The target is a lipocalin-like domain-containing protein from Emcibacteraceae.

Target sequence: MAAREKLIGTWKLVSWEISYSPDGAVTCPFGQNPEGILIYSPDGYMSANISQADRSRFNSASVRKASEVEKCMAFESNFSYAGPFTIEGDHVVHRVDHSLNPMMVGTIQRRHMEFIDRSLVLSASETLGEKSRRHRLHWVKAEPNHD

Starting binder: GDERVIRQARALLDRAAEEAEFAAASGGSSSSSSFSSFYSFDFLRNFLRDLKKFLEEYGIKDPDFLEFLKRIEKRLQ

Folding the sequences together gives this model.
């Protein structure tokens, strides 16, 4: 089955880990139980929405009355973007048309794909000087919505 | 509740401190667009200042969390 056909559908996030080189440290940006949905549509669009579990609610019913700290924590506990995608070998390439983070809009996000049974691992690396870090996001094919 | 605020703030502070230290060790390079922005030490200092005011205003006084905040402050010098 071609990679595009395997990608199409809905995926649920299992984990997000960052490994650092050369130190070897491993961290989890959104904790041990992050939540997220990743959708690849048949017509060539994707959407990803990732959050920390149990995000705090604002003390006010109105978002406009939330403190700067509350807004900052809300902004920093979600990672989301959407746009078209293409396949280049063992990589999926996302063009970011929309994002919670405006600095991501207009960027190209390349992710290495590893398909293992019902799992998909998407990864990418960032390099700063002599150090690097590798993001690994583990997704599983979503179960049909029931109960 | 207090537990969700503390958990979320702790997660952000741990992440921000680690990223600020990572960026500083690599010569203060600009943020990556791949998954997240890199945090600066200035962001961390400003957030800590505002967080302390928020905690006082809302009466959040968890001793373990306050001790954690002191440890984060030491990483800022």
């Amino acid at each position: 089955m071609a990679a595009r056909e395997k990608l199409i559908g809905t995926w649920k996030l299992v984990s997000w880990e960052i490994s650092y080189s050369p130190d070897g440290a491993v961290t989890c940006p959104f904790g041990q139980n992050p939540e997220g949905i990743l959708i690849y549509s048949p017509d060539g669009y994707m959407s990803a929405n990732i959050s920390q579990a149990d995000r705090s609610r604002f003390n006010s019913a109105s978002v406009r009355k939330a403190s700067e700290v509350e807004k900052c924590m809300a902004f920093e506990s979600n990672f989301s973007y959407a746009g078209p995608f293409t396949i280049e070998g063992d990589h999926v390439v996302h063009r970011v048309d929309h994002s919670l983070n405006p600095m991501m809009v207009g960027t190209i996000q390349r992710r290495h794909m590893e398909f293992i049974d019902r799992s998909l691992v998407l990864s990418a690396s960032e390099t700063l000087g002599e150090k690097s870090r590798r993001h690994r996001l583990h997704w599983v094919k979503a179960e049909p919505n029931h109960d | 509740g207090d537990e969700r605020v503390i958990r979320q703030a702790r997660a952000l502070l741990d992440r921000a401190a680690e990223e600020a230290e990572f960026a500083a060790a690599s010569g203060g390079s600009s943020s990556s667009s791949s998954f997240s922005s890199f945090y600066s030490f200035d962001f961390l200092r400003n957030f800590l200042r505002d967080l302390k005011k928020f905690l006082e205003e809302y009466g959040i006084k968890d001793p373990d969390f306050l001790e954690f905040l002191k440890r984060i402050e030491k990483r800022l010098q």

All complexes described here are computed models, and all outcomes are predictions rather than measurements.

L12V/F38I/F43Y comes out behind the starting design in the prediction, so the start remains the baseline. Binder F38 lies against target L128 and R133, whereas I38 finds no lasting partner. That loss may outweigh the hydrogen bond Y43 gains with target E76.

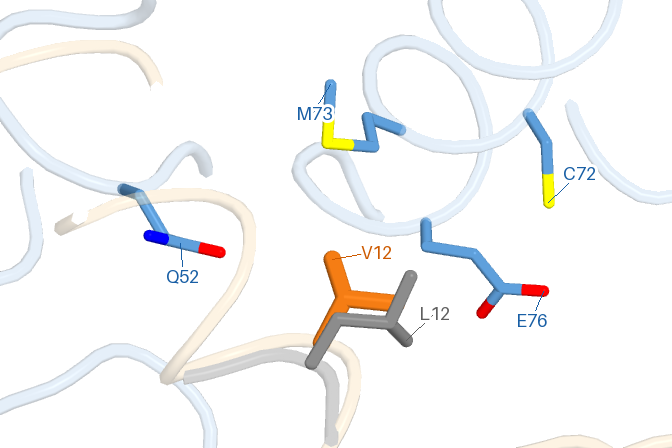
Binder mutation L12V, with the old side chain in gray, the new one in orange, and target Q52, C72, M73 and E76 in blue. The close-ups each come from a single predicted structure, whose polar contacts are dashed; the description keeps to bonds found in a majority of the models.

With A11D/F22E/F35T, predicted affinity falls. The binder's F35 ring fills a pocket lined by target W16, F79, R111, H135 and L137, while the small, polar threonine meets only target M104. E22 trades broad packing for a salt bridge to target K131 and approaches the like charge of target D23. Either change could be responsible.

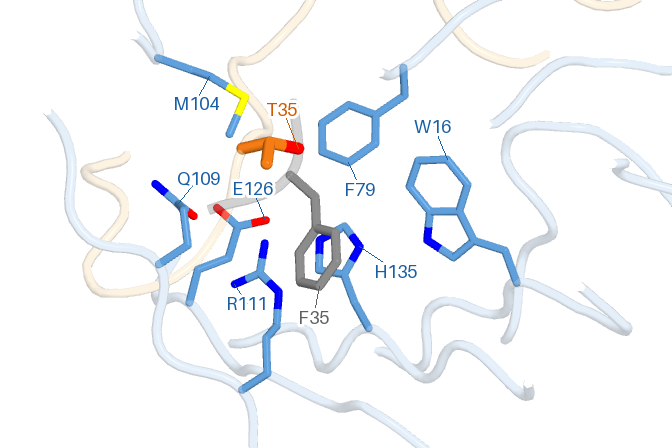
F35T, shown with target W16, F79, M104, R111 and H135.

A11N/S32L comes out ahead in the prediction and becomes the baseline. In the binder's first helix, alanine only grazes target Q52; asparagine rests against it and hydrogen-bonds to the backbone of target P29. L32 makes little contact, so N11 is the likelier contributor, although neither is tested alone.

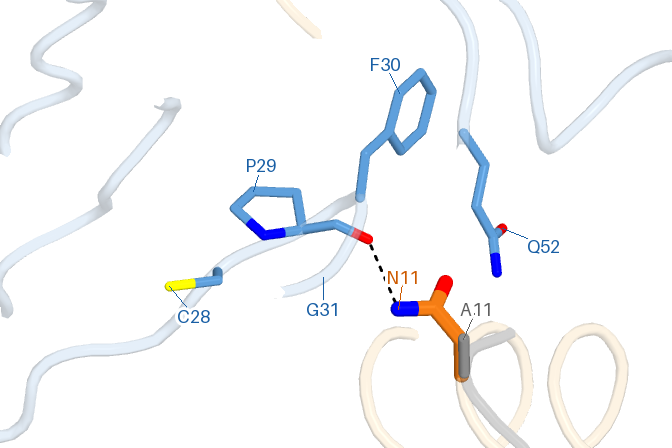
A11N beside target P29, F30, G31 and Q52.

Predicted affinity rises with E18N/F22M/F54Y/Y58N, and all four mutations are kept. In the binder's second helix, Y54 retains the ring's packing against target V69 and E70 and adds hydrogen bonds to target N59 and E70. Binder N58 also bonds to target N59. These polar contacts may more than repay the packing lost at binder positions 18 and 22.

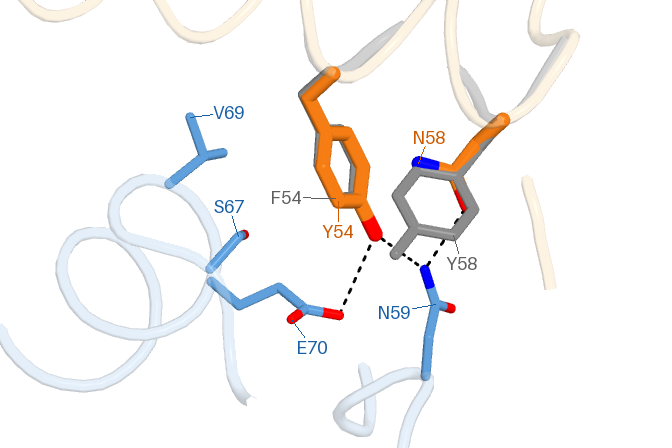
F54Y and Y58N with target N59, S67, V69 and E70.

Q8V/S29T/F35Y/L51Y lands far behind the baseline in the prediction. Valine cannot reproduce the hydrogen bonds of binder Q8 to target S56, S77 and the M73 backbone. Y35 lies outside the pocket that phenylalanine fills, suggesting that a hydroxyl is poorly accommodated there, though the other mutations may also shift the binder.

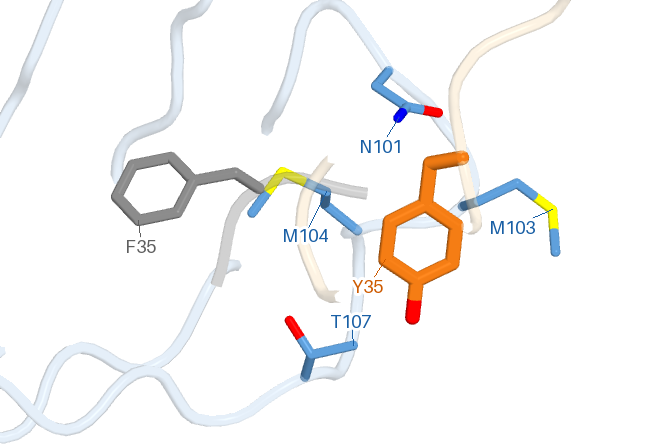
F35Y near target N101, M103, M104 and T107, with the old binder superimposed on the new pose.

R15T/E19D/S26N leaves predicted affinity about level and is not adopted. T15 hydrogen-bonds to target T27, replacing arginine's contacts with target P29, F30 and E76. D19 keeps the salt bridge to target R133 and adds a bond to target Y20, while N26 bonds to the backbone of target L128. Binder Q8 and N11 lose hydrogen bonds, so gains and losses may cancel.

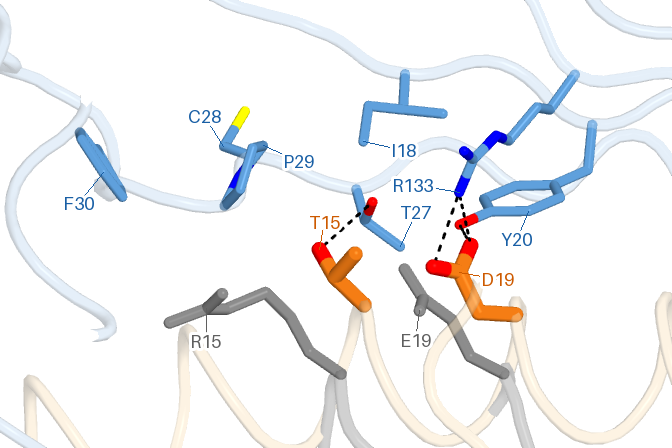
R15T and E19D among target Y20, T27, P29, F30 and R133.

For Q8R/Y39K/Y54E, predicted affinity falls steeply. The model cannot place this variant reliably, so its contacts are unknown. All three mutations put charges in place of neutral hydrogen-bonding residues, and E54 would plausibly be repelled by target E70.

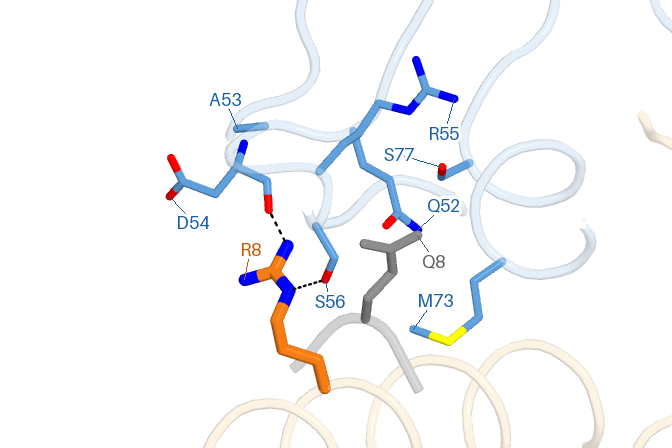
Q8R with target Q52, R55, S56, M73 and S77.

The prediction puts R15T/E19D/S36G ahead, making it the new baseline. T15 and D19 again engage target T27, Y20 and R133. Since the same pair brought no gain alongside S26N, the difference points to adding G36 or retaining S26. Glycine hardly contacts the target, but its backbone freedom might help the binder's loop settle.

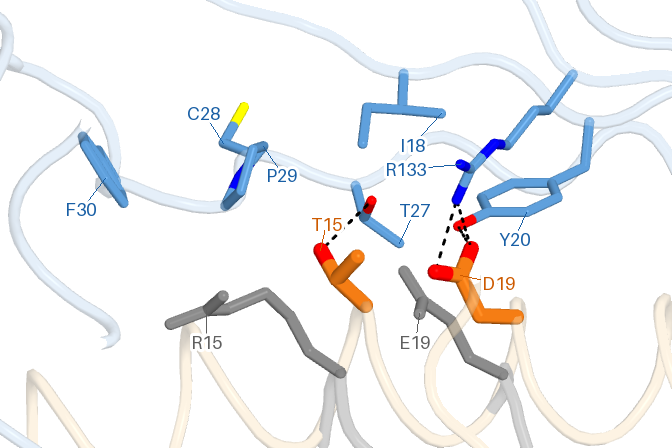
R15T and E19D, drawn with target I18, Y20, T27, P29 and R133.

T15Q/N18L/L32I/S34Y comes out behind in the prediction. In the binder's loop, the backbone of S34 hydrogen-bonds to target R111 and E126. Y34 packs against both but loses those bonds, perhaps because its bulk pushes the loop away from the target's strands. An extra bond from Q15 to target Y20 does not rescue the variant.

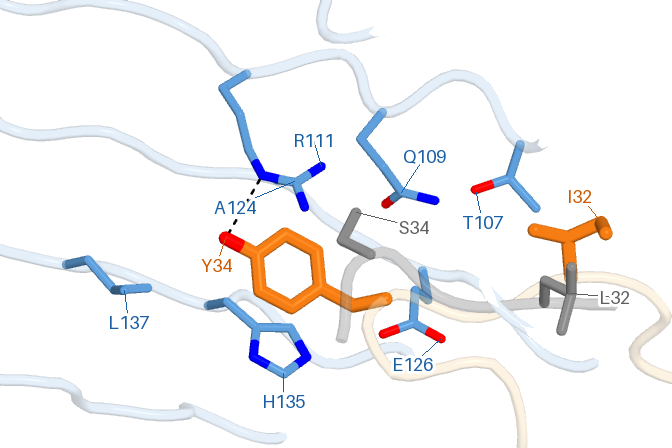
S34Y and L32I with target T107, R111, A124, E126 and H135.

Predicted affinity falls sharply with Q8Y/M22Y/Y39N. Binder Y39 both leans on and hydrogen-bonds to target E76, and the shorter asparagine does neither. Both new tyrosines bond to the target's backbone, which makes the loss of Y39 a reasonable suspect, though their bulk could also contribute.

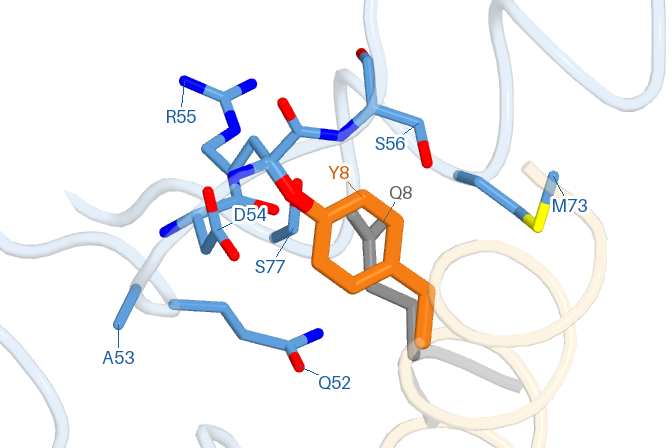
Q8Y alongside target Q52, D54, R55, S56 and M73.

Y39G/F43A/Y54H comes out far behind in the prediction. Removing the rings at binder positions 39 and 43 ends their contacts with target E76 and C72, and binder S34 loses its backbone hydrogen bonds. H54 preserves the packing against target V69 and E70, so the two truncations are the more probable cause.

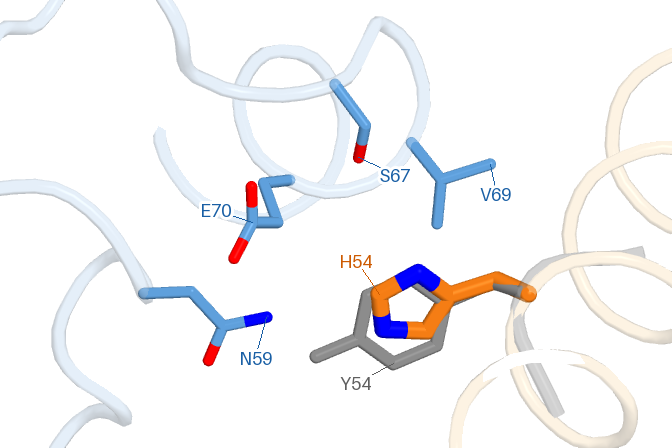
Y54H beside target N59, S67, V69 and E70.

L12I/A23V roughly ties with the baseline in the prediction and is set aside. Isoleucine keeps leucine's contact with target E76 and also reaches target M73, which binder V5 relinquishes. V23, like the alanine it replaces, only brushes target L128.

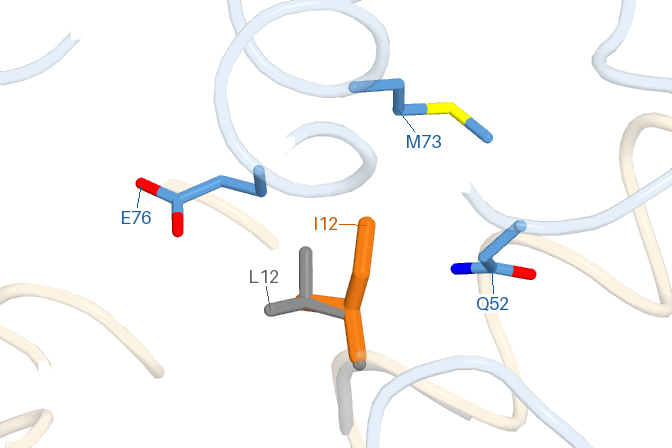
L12I with target Q52, M73 and E76.

With A25M/S37D, predicted affinity is essentially unchanged, and the baseline stands. Methionine rests on target K131 just as alanine does. D37 stays at the fringe of target R133 and forms no salt bridge despite the complementary charge.

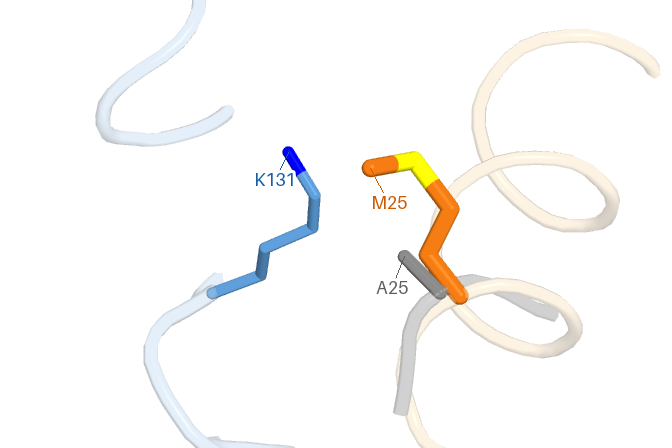
A25M next to target K131.

N11Q/S26A/F35V/F43M brings a large fall in predicted affinity. V35 still touches target F79 and H135 but no longer reaches W16, R111 or L137, suggesting that a small hydrophobic group underfills the pocket. M43 also loses phenylalanine's contact with target C72, so the cost may be shared.

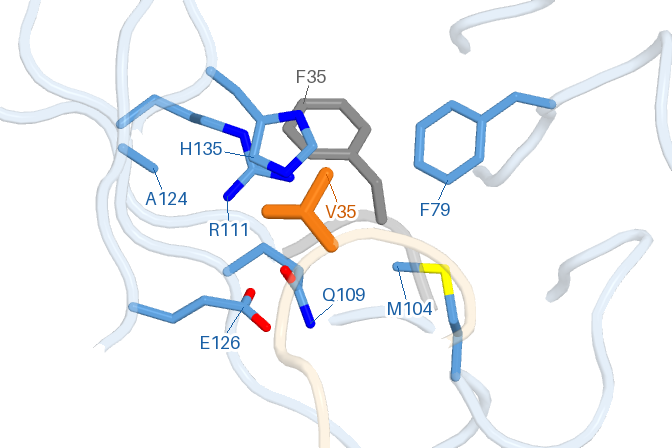
F35V, shown with target F79, R111, A124 and H135.

The prediction places Q8I/S30I/S33E/F47Y behind the baseline. I8 loses glutamine's hydrogen bonds to target S56, and E33 gives up serine's bonds to target E126 and R133, possibly because an acid is unwelcome beside E126. Y47 keeps contact with target C72 but not with V69 or M73, nonpolar residues that may suit phenylalanine better.

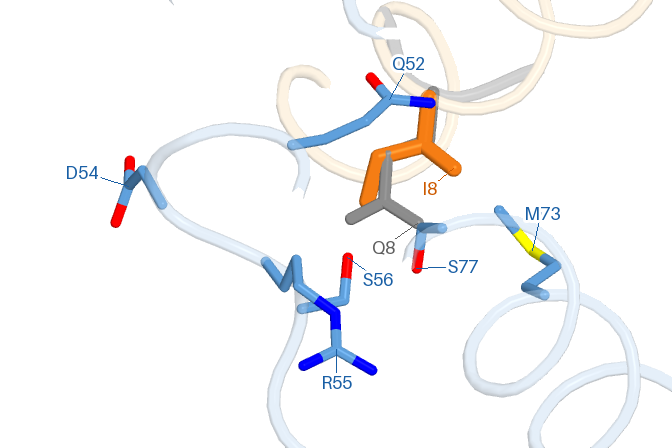
Q8I among target Q52, R55, S56 and M73.

Predicted affinity rises with A23V/S26N/S29K, which is adopted. N26 lies against target L128 as serine did, V23 and K29 only skim that residue, and binder S34 gains a hydrogen bond to target E126. A23V and S26N each appeared in a variant that made no headway, so K29 or the combination may matter. The contacts offer no clear explanation.

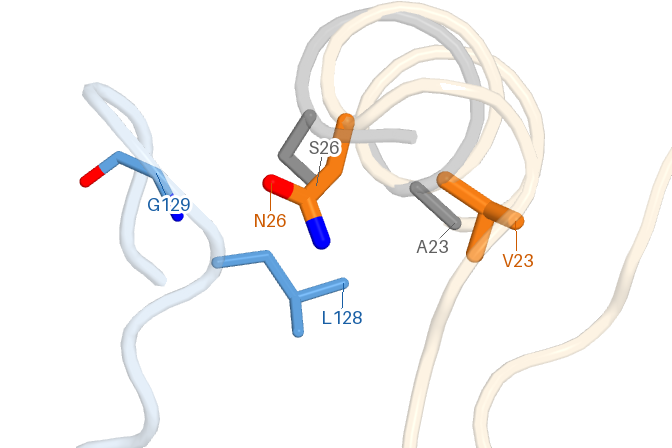
S26N and A23V near target L128 and G129.

This variant is the best overall, and its predicted affinity is far above that of the start. It combines A11N/S32L, E18N/F22M/F54Y/Y58N, R15T/E19D/S36G and A23V/S26N/S29K in a confidently modelled interface.

Final binder: GDERVIRQARNLLDTAANDAEMVAANGGKSSLSSFGSFYSFDFLRNFLRDLKKYLEENGIKDPDFLEFLKRIEKRLQ

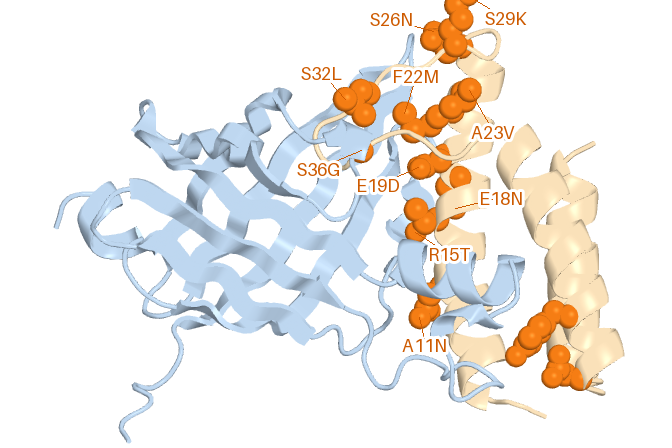
The final complex, with the target in pale blue, the binder in pale orange and the side chains that differ from the start as orange spheres.

Because mutations always come in groups, the preferences of single positions are inferences. The predictions favor phenylalanine at binder position 35, filling the pocket of target W16, F79, R111, H135 and L137. They also favor aromatic cover for the target helix that carries V69, C72, M73 and E76, supplied by binder Y39, F43, F47 and Y54. In the final model, Y54 packs there without its earlier hydrogen bonds.

Around these rings, the predictions favor polar side chains of matching reach: binder Q8 for target S56, N11 for target Q52, T15 for target T27, D19 for target Y20 and R133, and N58 for target N59. Binder M22 provides flexible nonpolar packing across target Y20 and L128. Small residues suit binder positions 33, 34 and 36, where the loop hydrogen-bonds to target R111, E126 and R133.

The predictions disfavor variants that shrink or hydroxylate the binder's interface phenylalanines, remove the ring of Y39, replace Q8, or put an acid at binder position 22, 33 or 54 or a bulky side chain at 34.